# Editing a nanobody against a tautomerase-family protein

The target is a tautomerase cis-CaaD-like domain-containing protein from Panagrolaimus sp. ES5.

Target sequence: MPFHRFYHSPGQFSKEDKQKLSEAITQLYIEAANLPAFYVVVQFIPIEENNFMVGSKSTNNFVRISIQHIARGFESYEQSKGFFKKYESILEPFIKDRGLDWEVEIEQIDRNLCHENGLSLPPSGSDAEKEWVRLNKAVPY

Starting nanobody, numbered sequentially: QVQLQESGGGLVQAGGSLRLSCAASGNIVSIRFDGWYRQAPGKEREFVAAIFKDGSTTYADSVKGRFTISRDNAKNTVYLQMNSLKPEDTAVYYCASRKIGYWGQGTQVTVSS

Predicted complex (target, then binder):
Amino acid sequence: MPFHRFYHSPGQFSKEDKQKLSEAITQLYIEAANLPAFYVVVQFIPIEENNFMVGSKSTNNFVRISIQHIARGFESYEQSKGFFKKYESILEPFIKDRGLDWEVEIEQIDRNLCHENGLSLPPSGSDAEKEWVRLNKAVPY
Amino acid sequence: QVQLQESGGGLVQAGGSLRLSCAASGNIVSIRFDGWYRQAPGKEREFVAAIFKDGSTTYADSVKGRFTISRDNAKNTVYLQMNSLKPEDTAVYYCASRKIGYWGQGTQVTVSS
């Protein structure tokens, strides 16, 4: 349910880069909110440069990152700045240090409109959520 | 206005080596993504290797361990050292830069068995 889509040029991320990014992003949510690890989904979508325009010009030097959050929203703009700081520090060795430009945006969605294997999400901090963390899978509750 | 010129292609026997060069001219920004791509007859163009501003590199799985990308910033040139060549490496090889639409003319690499 934290859903991270990386729209990028072919070859911008190695197989090893993708694994490291996915691990760091998953750990971010485990540490911040103790979510089940399987809630964190990361996808890498290569886009040929003739199909990727920034400011009306094709590019192979830009990474567009779309994030959907279903967990509790940010209580303030200041809290969202804290998330971006942590998140973009994870990105730094893979994007900024490589001289790539990027854009990150976050969309919040209603947790009542998200299912895992046909099940509604257990309340945050509930015994059911703790069980999903322990098992790392959705089980009836 | 950036011009890219690939060179170094040719005919080589399997197991052999070639070094491709991509010389860039014109107004070139020193910070850029540089890459090599290839296209075999009847196939789609595929990624081969890239080198980034910080000098880190990425490779397609099919060439990892056999090909090495490098860059000489003083000469505005990117190289692809191709070792242990296989017939499957036969293709037109293109260099690309951050500037869009700049695939060079390509250089033919033919690997005979």

All structures and outcomes here are computed predictions, not measurements.

## Phe33→Leu and Asp54→Asn

The binder's Phe33, in CDR1, grazes target Pro10 and Asn60, while its Asp54, in CDR2, lies against target Asp97 and Arg98. The predicted consequence of these edits is stronger binding, and the mutant becomes the template, the best design so far and the base for further edits.

Leu33 makes no lasting contact, Asn54 keeps both neighbours, and binder Ile100 leaves target Ser58. A neutral amide may ease repulsion from target Asp97, though either edit could be responsible.

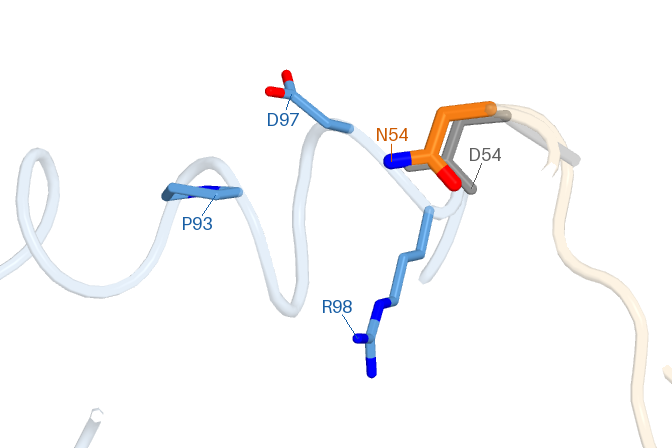
Asp54→Asn beside target Pro93, Asp97 and Arg98, with the old side chain gray, the new one orange and target residues blue. Only one of the repeated predictions is pictured each time, with dashes for its possible hydrogen bonds; the text goes by what most predictions agree on, which may be fewer bonds.

## Arg32→Lys and Lys53→Gly

Binder Arg32, in CDR1, brushes target Asn61, and Lys53, in CDR2, rests on target Arg98 and Gly99. With these edits, the binder appears in the model to bind less tightly, so the template stays.

Lys32 has no stable partner and Gly53 only skims target Asp97 and Arg98, although binder Thr58 gains contact with target Phe13. Glycine probably costs packing and loosens the loop.

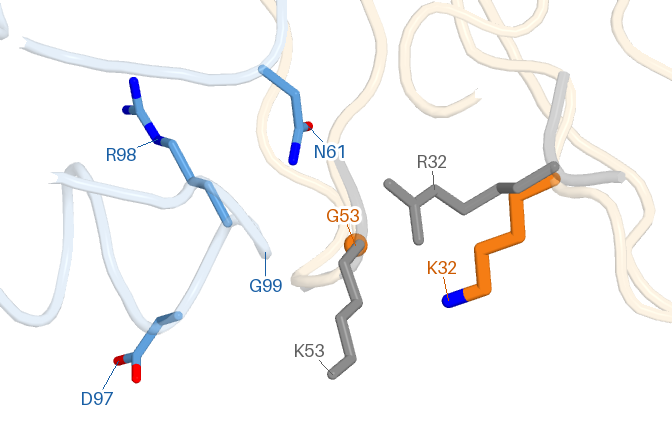
Lys53→Gly and Arg32→Lys with target Asn61, Asp97, Arg98 and Gly99.

## Phe52→Gln and Thr58→Leu

In the binder's CDR2, Phe52 sits against target Gln12 and Arg98, while Thr58 hydrogen-bonds to the backbone of target Gly11 and touches Ser14. This mutant is predicted to be a much weaker binder than the template and is dropped.

The model cannot place it reliably on the target. Glutamine lacks the flat ring and leucine the hydroxyl, and either loss could matter.

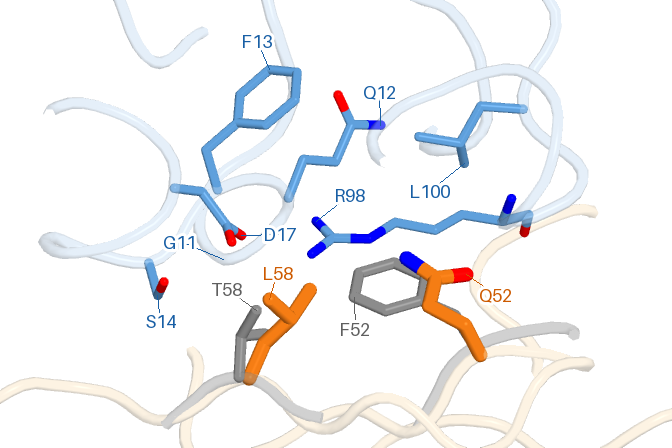
Phe52→Gln and Thr58→Leu, laid onto the template's pose, near target Gly11, Gln12, Ser14 and Arg98.

## Phe52→Thr and Asn54→Lys

Both binder residues touch target Arg98, with Phe52 also meeting Gln12 and Asn54 meeting Asp97. The prediction is that this mutant will lose much of its affinity, and it is set aside.

No dependable pose emerges. Threonine is probably too small to replace the ring, and lysine brings positive charge near the target's arginine.

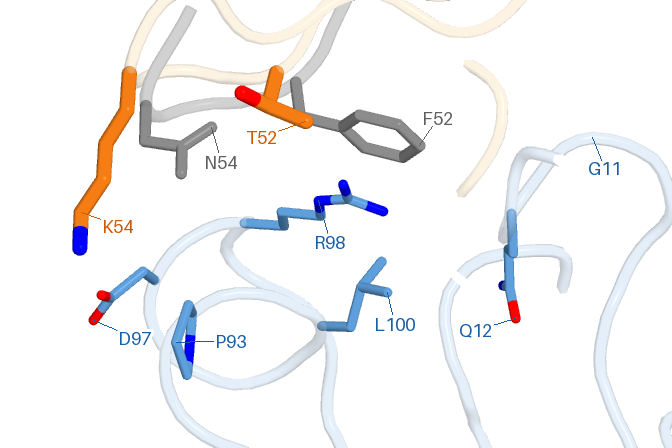
Phe52→Thr and Asn54→Lys, laid onto the template's pose, near target Gln12, Asp97 and Arg98.

## Asn54→Asp and Arg98→Lys

Binder Asn54 adjoins target Asp97 and Arg98. The binder's own Arg98, in CDR3, lies along target Asn60 and hydrogen-bonds to its backbone. For this mutant, computed binding deteriorates, and the template is kept.

Asp54 retains the same neighbours but restores negative charge beside target Asp97. Binder Lys98 touches target Asn61 and lacks the hydrogen bond, perhaps because it needs arginine's reach.

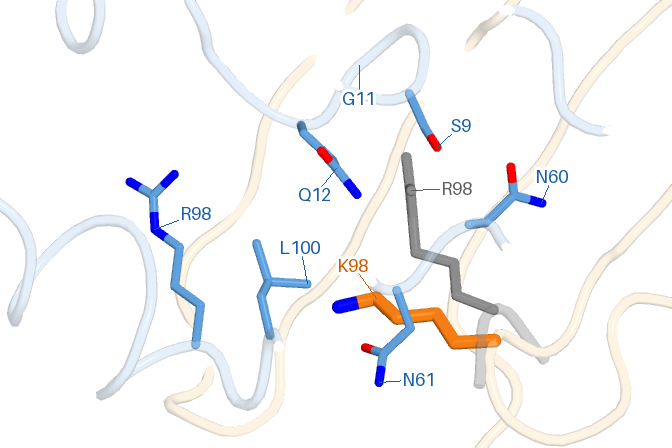
Binder Arg98→Lys near target Gly11, Gln12, Asn60 and Asn61.

## Ser56→Gly and Lys99→Thr

Binder Ser56, in CDR2, hydrogen-bonds to target Arg98, and Lys99, in CDR3, just reaches target Asn61. When these edits are applied, modelled contact with the target weakens sharply, so neither is retained.

The mutant's position is uncertain. Glycine leaves no side chain to meet the target's arginine, a plausible cost, though shortening residue 99 may contribute.

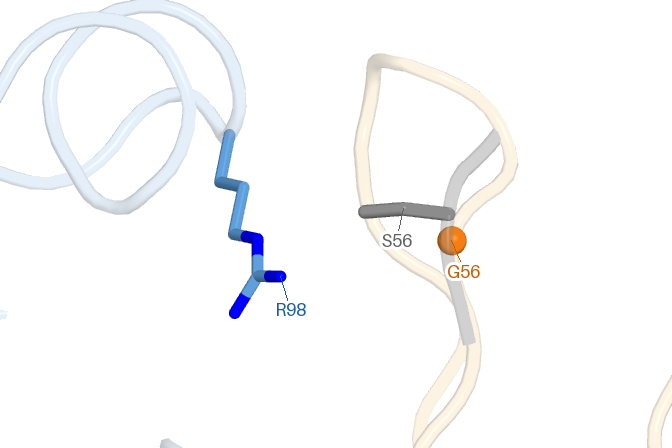
Ser56→Gly beside target Arg98.

## Phe52→Tyr and Thr58→Glu

Binder Phe52 contacts target Gln12 and Arg98, and Thr58 contacts target Gly11 and Ser14. The expected consequence is greatly weakened binding, and the template stands.

No convincing complex is found. Tyrosine keeps the ring, but its hydroxyl may not fit. Glutamate is longer than threonine and would put charge near target Asp17.

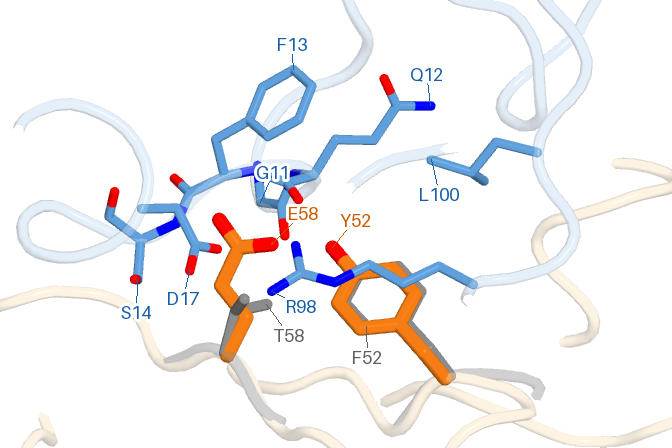
Phe52→Tyr and Thr58→Glu, laid onto the template's pose, near target Gly11, Gln12, Asp17 and Arg98.

## Arg32→Pro and Thr58→Ser

Binder Arg32 lightly touches target Asn61, while Thr58 bonds to target Gly11 and leans on Ser14. With these edits, the binder is predicted to hold the target far less tightly, and both are discarded.

The pose is unresolved. Proline may distort CDR1, and serine keeps the hydroxyl but loses a methyl group that may help orient it.

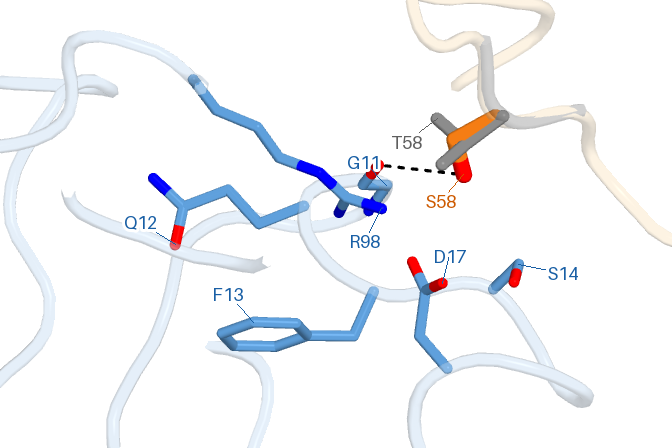
Thr58→Ser near target Gly11, Phe13 and Ser14.

## Arg32→Glu and Arg98→Glu

Binder Arg32 skims target Asn61, and binder Arg98 bonds to the backbone of target Asn60. This mutant is computed to be a far weaker binder than the template, which remains.

It finds no trustworthy pose. Two positive charges turn negative, and glutamate cannot donate a hydrogen bond as arginine does, which may explain the loss.

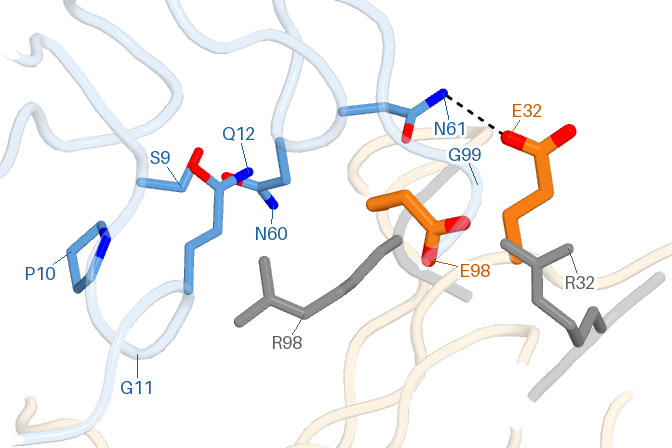
Binder Arg98→Glu and Arg32→Glu near target Pro10, Asn60 and Asn61.

## Phe52→Asp and Lys53→Glu

These adjacent binder residues both meet target Arg98, with Phe52 also touching Gln12 and Lys53 touching Gly99. The mutant is expected to lose affinity heavily and is not kept.

Its placement is unreliable. Acids might seem to suit an arginine, but the ring's packing is gone and target Asp97 may repel them.

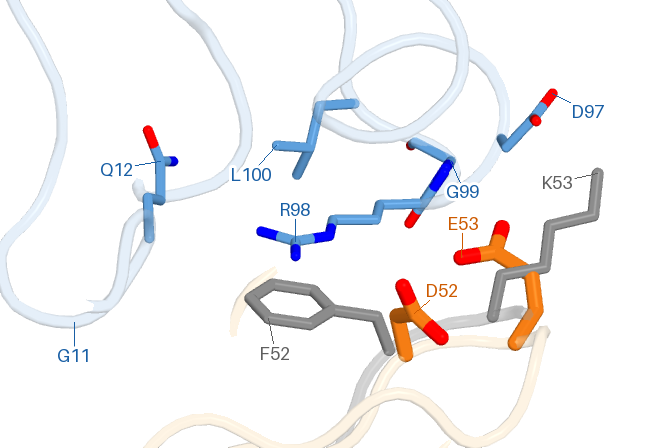
Phe52→Asp and Lys53→Glu, laid onto the template's pose, near target Gln12, Asp97, Arg98 and Gly99.

## Asn54→Gln and Thr58→Ala

Binder Asn54 rests on target Asp97 and Arg98, and Thr58 engages target Gly11 and Ser14. Predicted binding deteriorates severely, leaving the template unchanged.

The model settles on no clear arrangement. Alanine cannot make a side-chain hydrogen bond, and the longer glutamine may fit poorly.

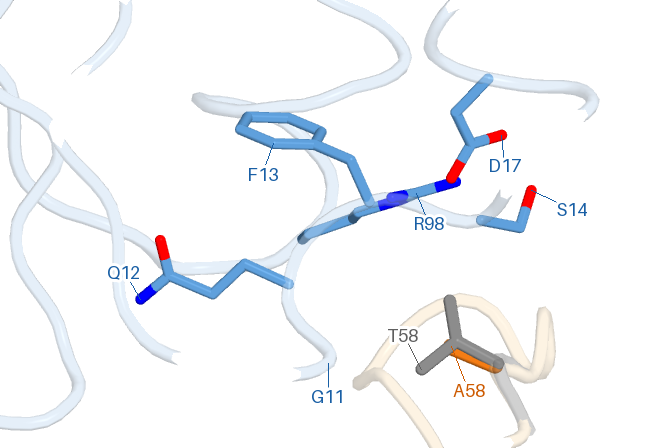
Thr58→Ala, laid onto the template's pose, near target Gly11, Phe13 and Ser14.

## Asn54→Asp and Lys99→Arg

Binder Asn54 neighbours target Asp97 and Arg98, while Lys99 has only slight contact with target Asn61. With both edits applied, the modelled hold on the target weakens, and they are dropped.

Asp54 keeps its neighbours and Arg99 forms a salt bridge with target Asp101. Binder Phe52 and Trp103 also gain contact with target Leu100 and Glu49, respectively. More contacts need not mean improvement, and the acid at 54 is again a suspect.

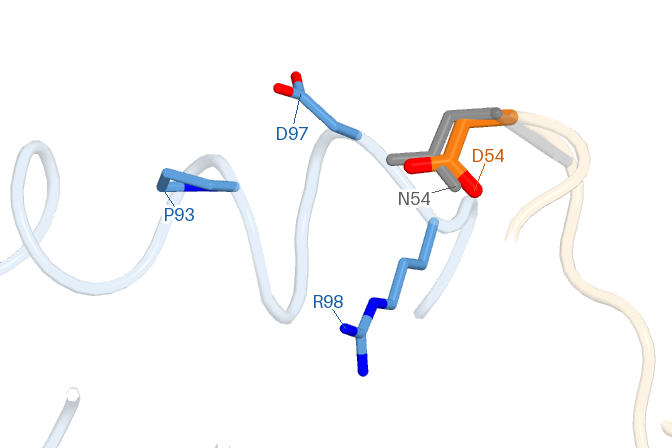
Asn54→Asp beside target Pro93, Asp97 and Arg98.

## Ser30→Gly and Ser56→Thr

Binder Ser30, in CDR1, has no persistent target contact, and Ser56 hydrogen-bonds to target Arg98. The predicted consequence is strengthened binding, and this mutant becomes the template.

Gly30 stays clear of the target, while Thr56 trades the hydrogen bond for packing against the same arginine. Binder Phe52 gains target Leu100 and Lys99 settles on target Asn61, while Lys53 loses packing on target Arg98 and Thr58 leaves target Ser14. Threonine's methyl may improve the fit, though Gly30 could act indirectly.

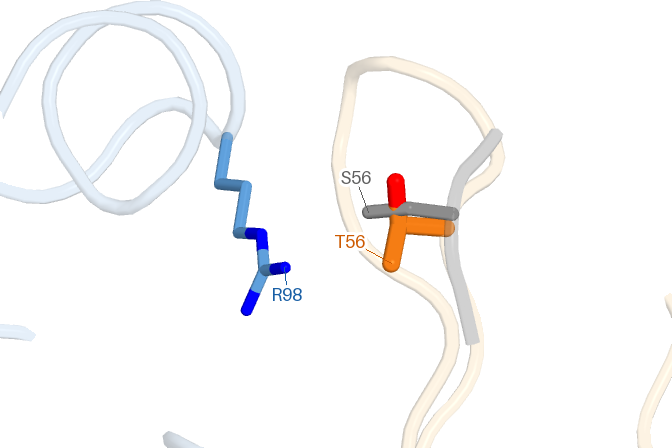
Ser56→Thr beside target Arg98.

## Ile28→Thr and Ile100→Asn

Neither binder Ile28, in CDR1, nor Ile100, in CDR3, touches the target consistently. With these edits, the binder appears in the model to bind more tightly, and the mutant takes over as template.

Neither new residue makes a lasting contact, so the contacts do not explain the gain.

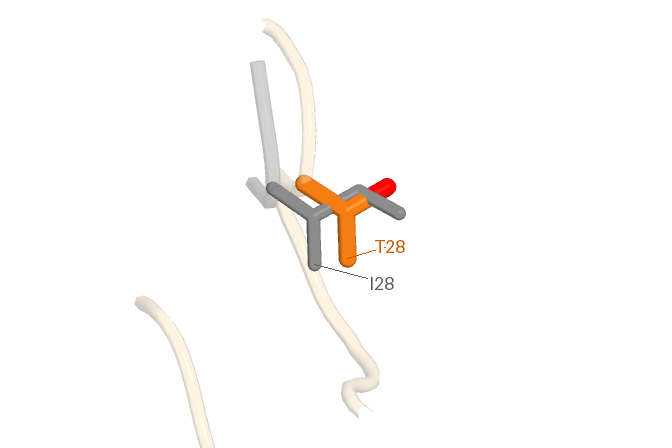
Ile28→Thr, with no target residue close enough to draw.

## Thr58→Gly and Lys99→Arg

Binder Thr58 bonds to the backbone of target Gly11, and Lys99 lies against target Asn61. This mutant is predicted to be a much weaker binder than the template and is set aside.

Gly58 only grazes target Gly11. Arg99 keeps target Asn61 and adds a hydrogen bond to the Gly99 backbone and a salt bridge with Asp101. Binder Tyr37 now bonds to target Asn60, and binder Arg98 shifts its bond from the backbone of target Pro10 to that of Asn60. These gains seemingly cannot replace Thr58, although Arg99 could itself be unfavourable.

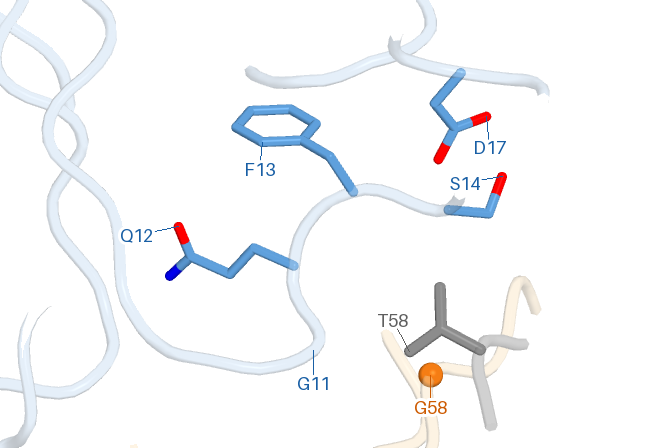
Thr58→Gly near target Gly11, Phe13 and Ser14.

## Asn54→Ser and Thr58→Ser

Binder Asn54 contacts target Asp97 and Arg98, and Thr58 holds the backbone of target Gly11. The prediction is that this mutant will lose considerable affinity, so the template stays.

No reliable pose results. This second serine at 58 suggests that a hydroxyl alone is insufficient, although shrinking residue 54 may also hurt.

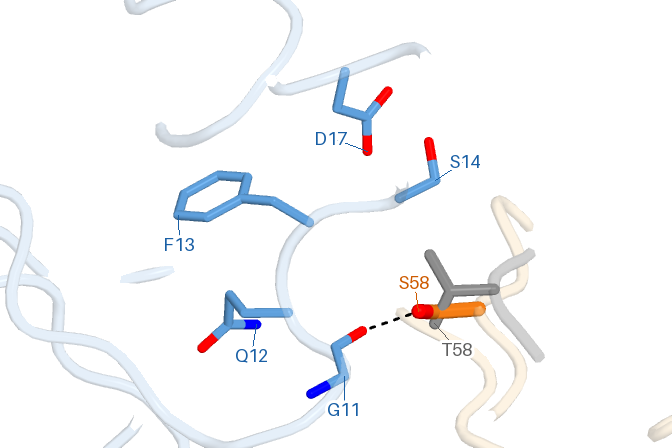
Thr58→Ser near target Gly11, Gln12 and Ser14.

## What this target wants

The best design carries Ile28→Thr, Ser30→Gly, Phe33→Leu, Asp54→Asn, Ser56→Thr and Ile100→Asn. It is predicted to bind far better than the starting nanobody, with moderate confidence in the modelled interface.

Final sequence: QVQLQESGGGLVQAGGSLRLSCAASGNTVGIRLDGWYRQAPGKEREFVAAIFKNGTTTYADSVKGRFTISRDNAKNTVYLQMNSLKPEDTAVYYCASRKNGYWGQGTQVTVSS

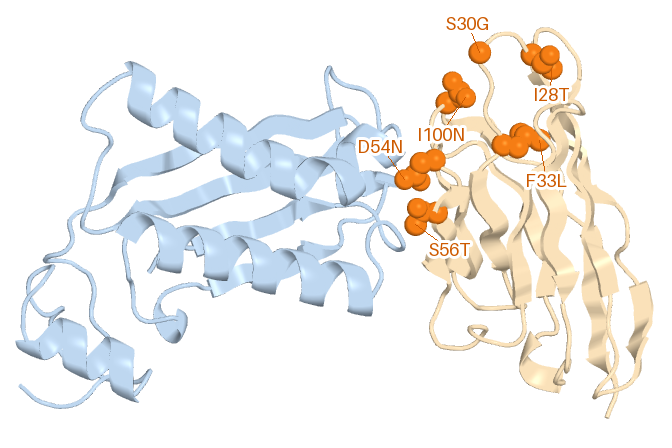
The final complex, with the target pale blue, the binder pale orange and side chains that differ from the start as orange spheres.

Because edits always came in pairs, each preference is an inference. The predictions favor surrounding target Arg98 with CDR2: phenylalanine at 52, which also meets target Gln12 and Leu100; lysine at 53, which packs there and makes a backbone-to-backbone hydrogen bond; neutral asparagine at 54, beside target Asp97; and threonine at 56.

They also favor threonine at binder position 58, bonded to the backbone of target Gly11. In CDR3, binder Arg98 bonds to the backbone of target Pro10 and rests on Asn60, while Lys99 meets target Asn61. Framework Phe47 on target Gly11 and the salt bridge from binder Lys64 to target Glu16 complete the interface, though neither was varied.

Above all, the predictions argue against replacing binder Phe52 or Thr58, even conservatively, since every such mutant fares far worse. They also discourage acids at binder positions 52 to 54 and 98, glycine at 53 or 56, and arginine at 99 despite its added salt bridge.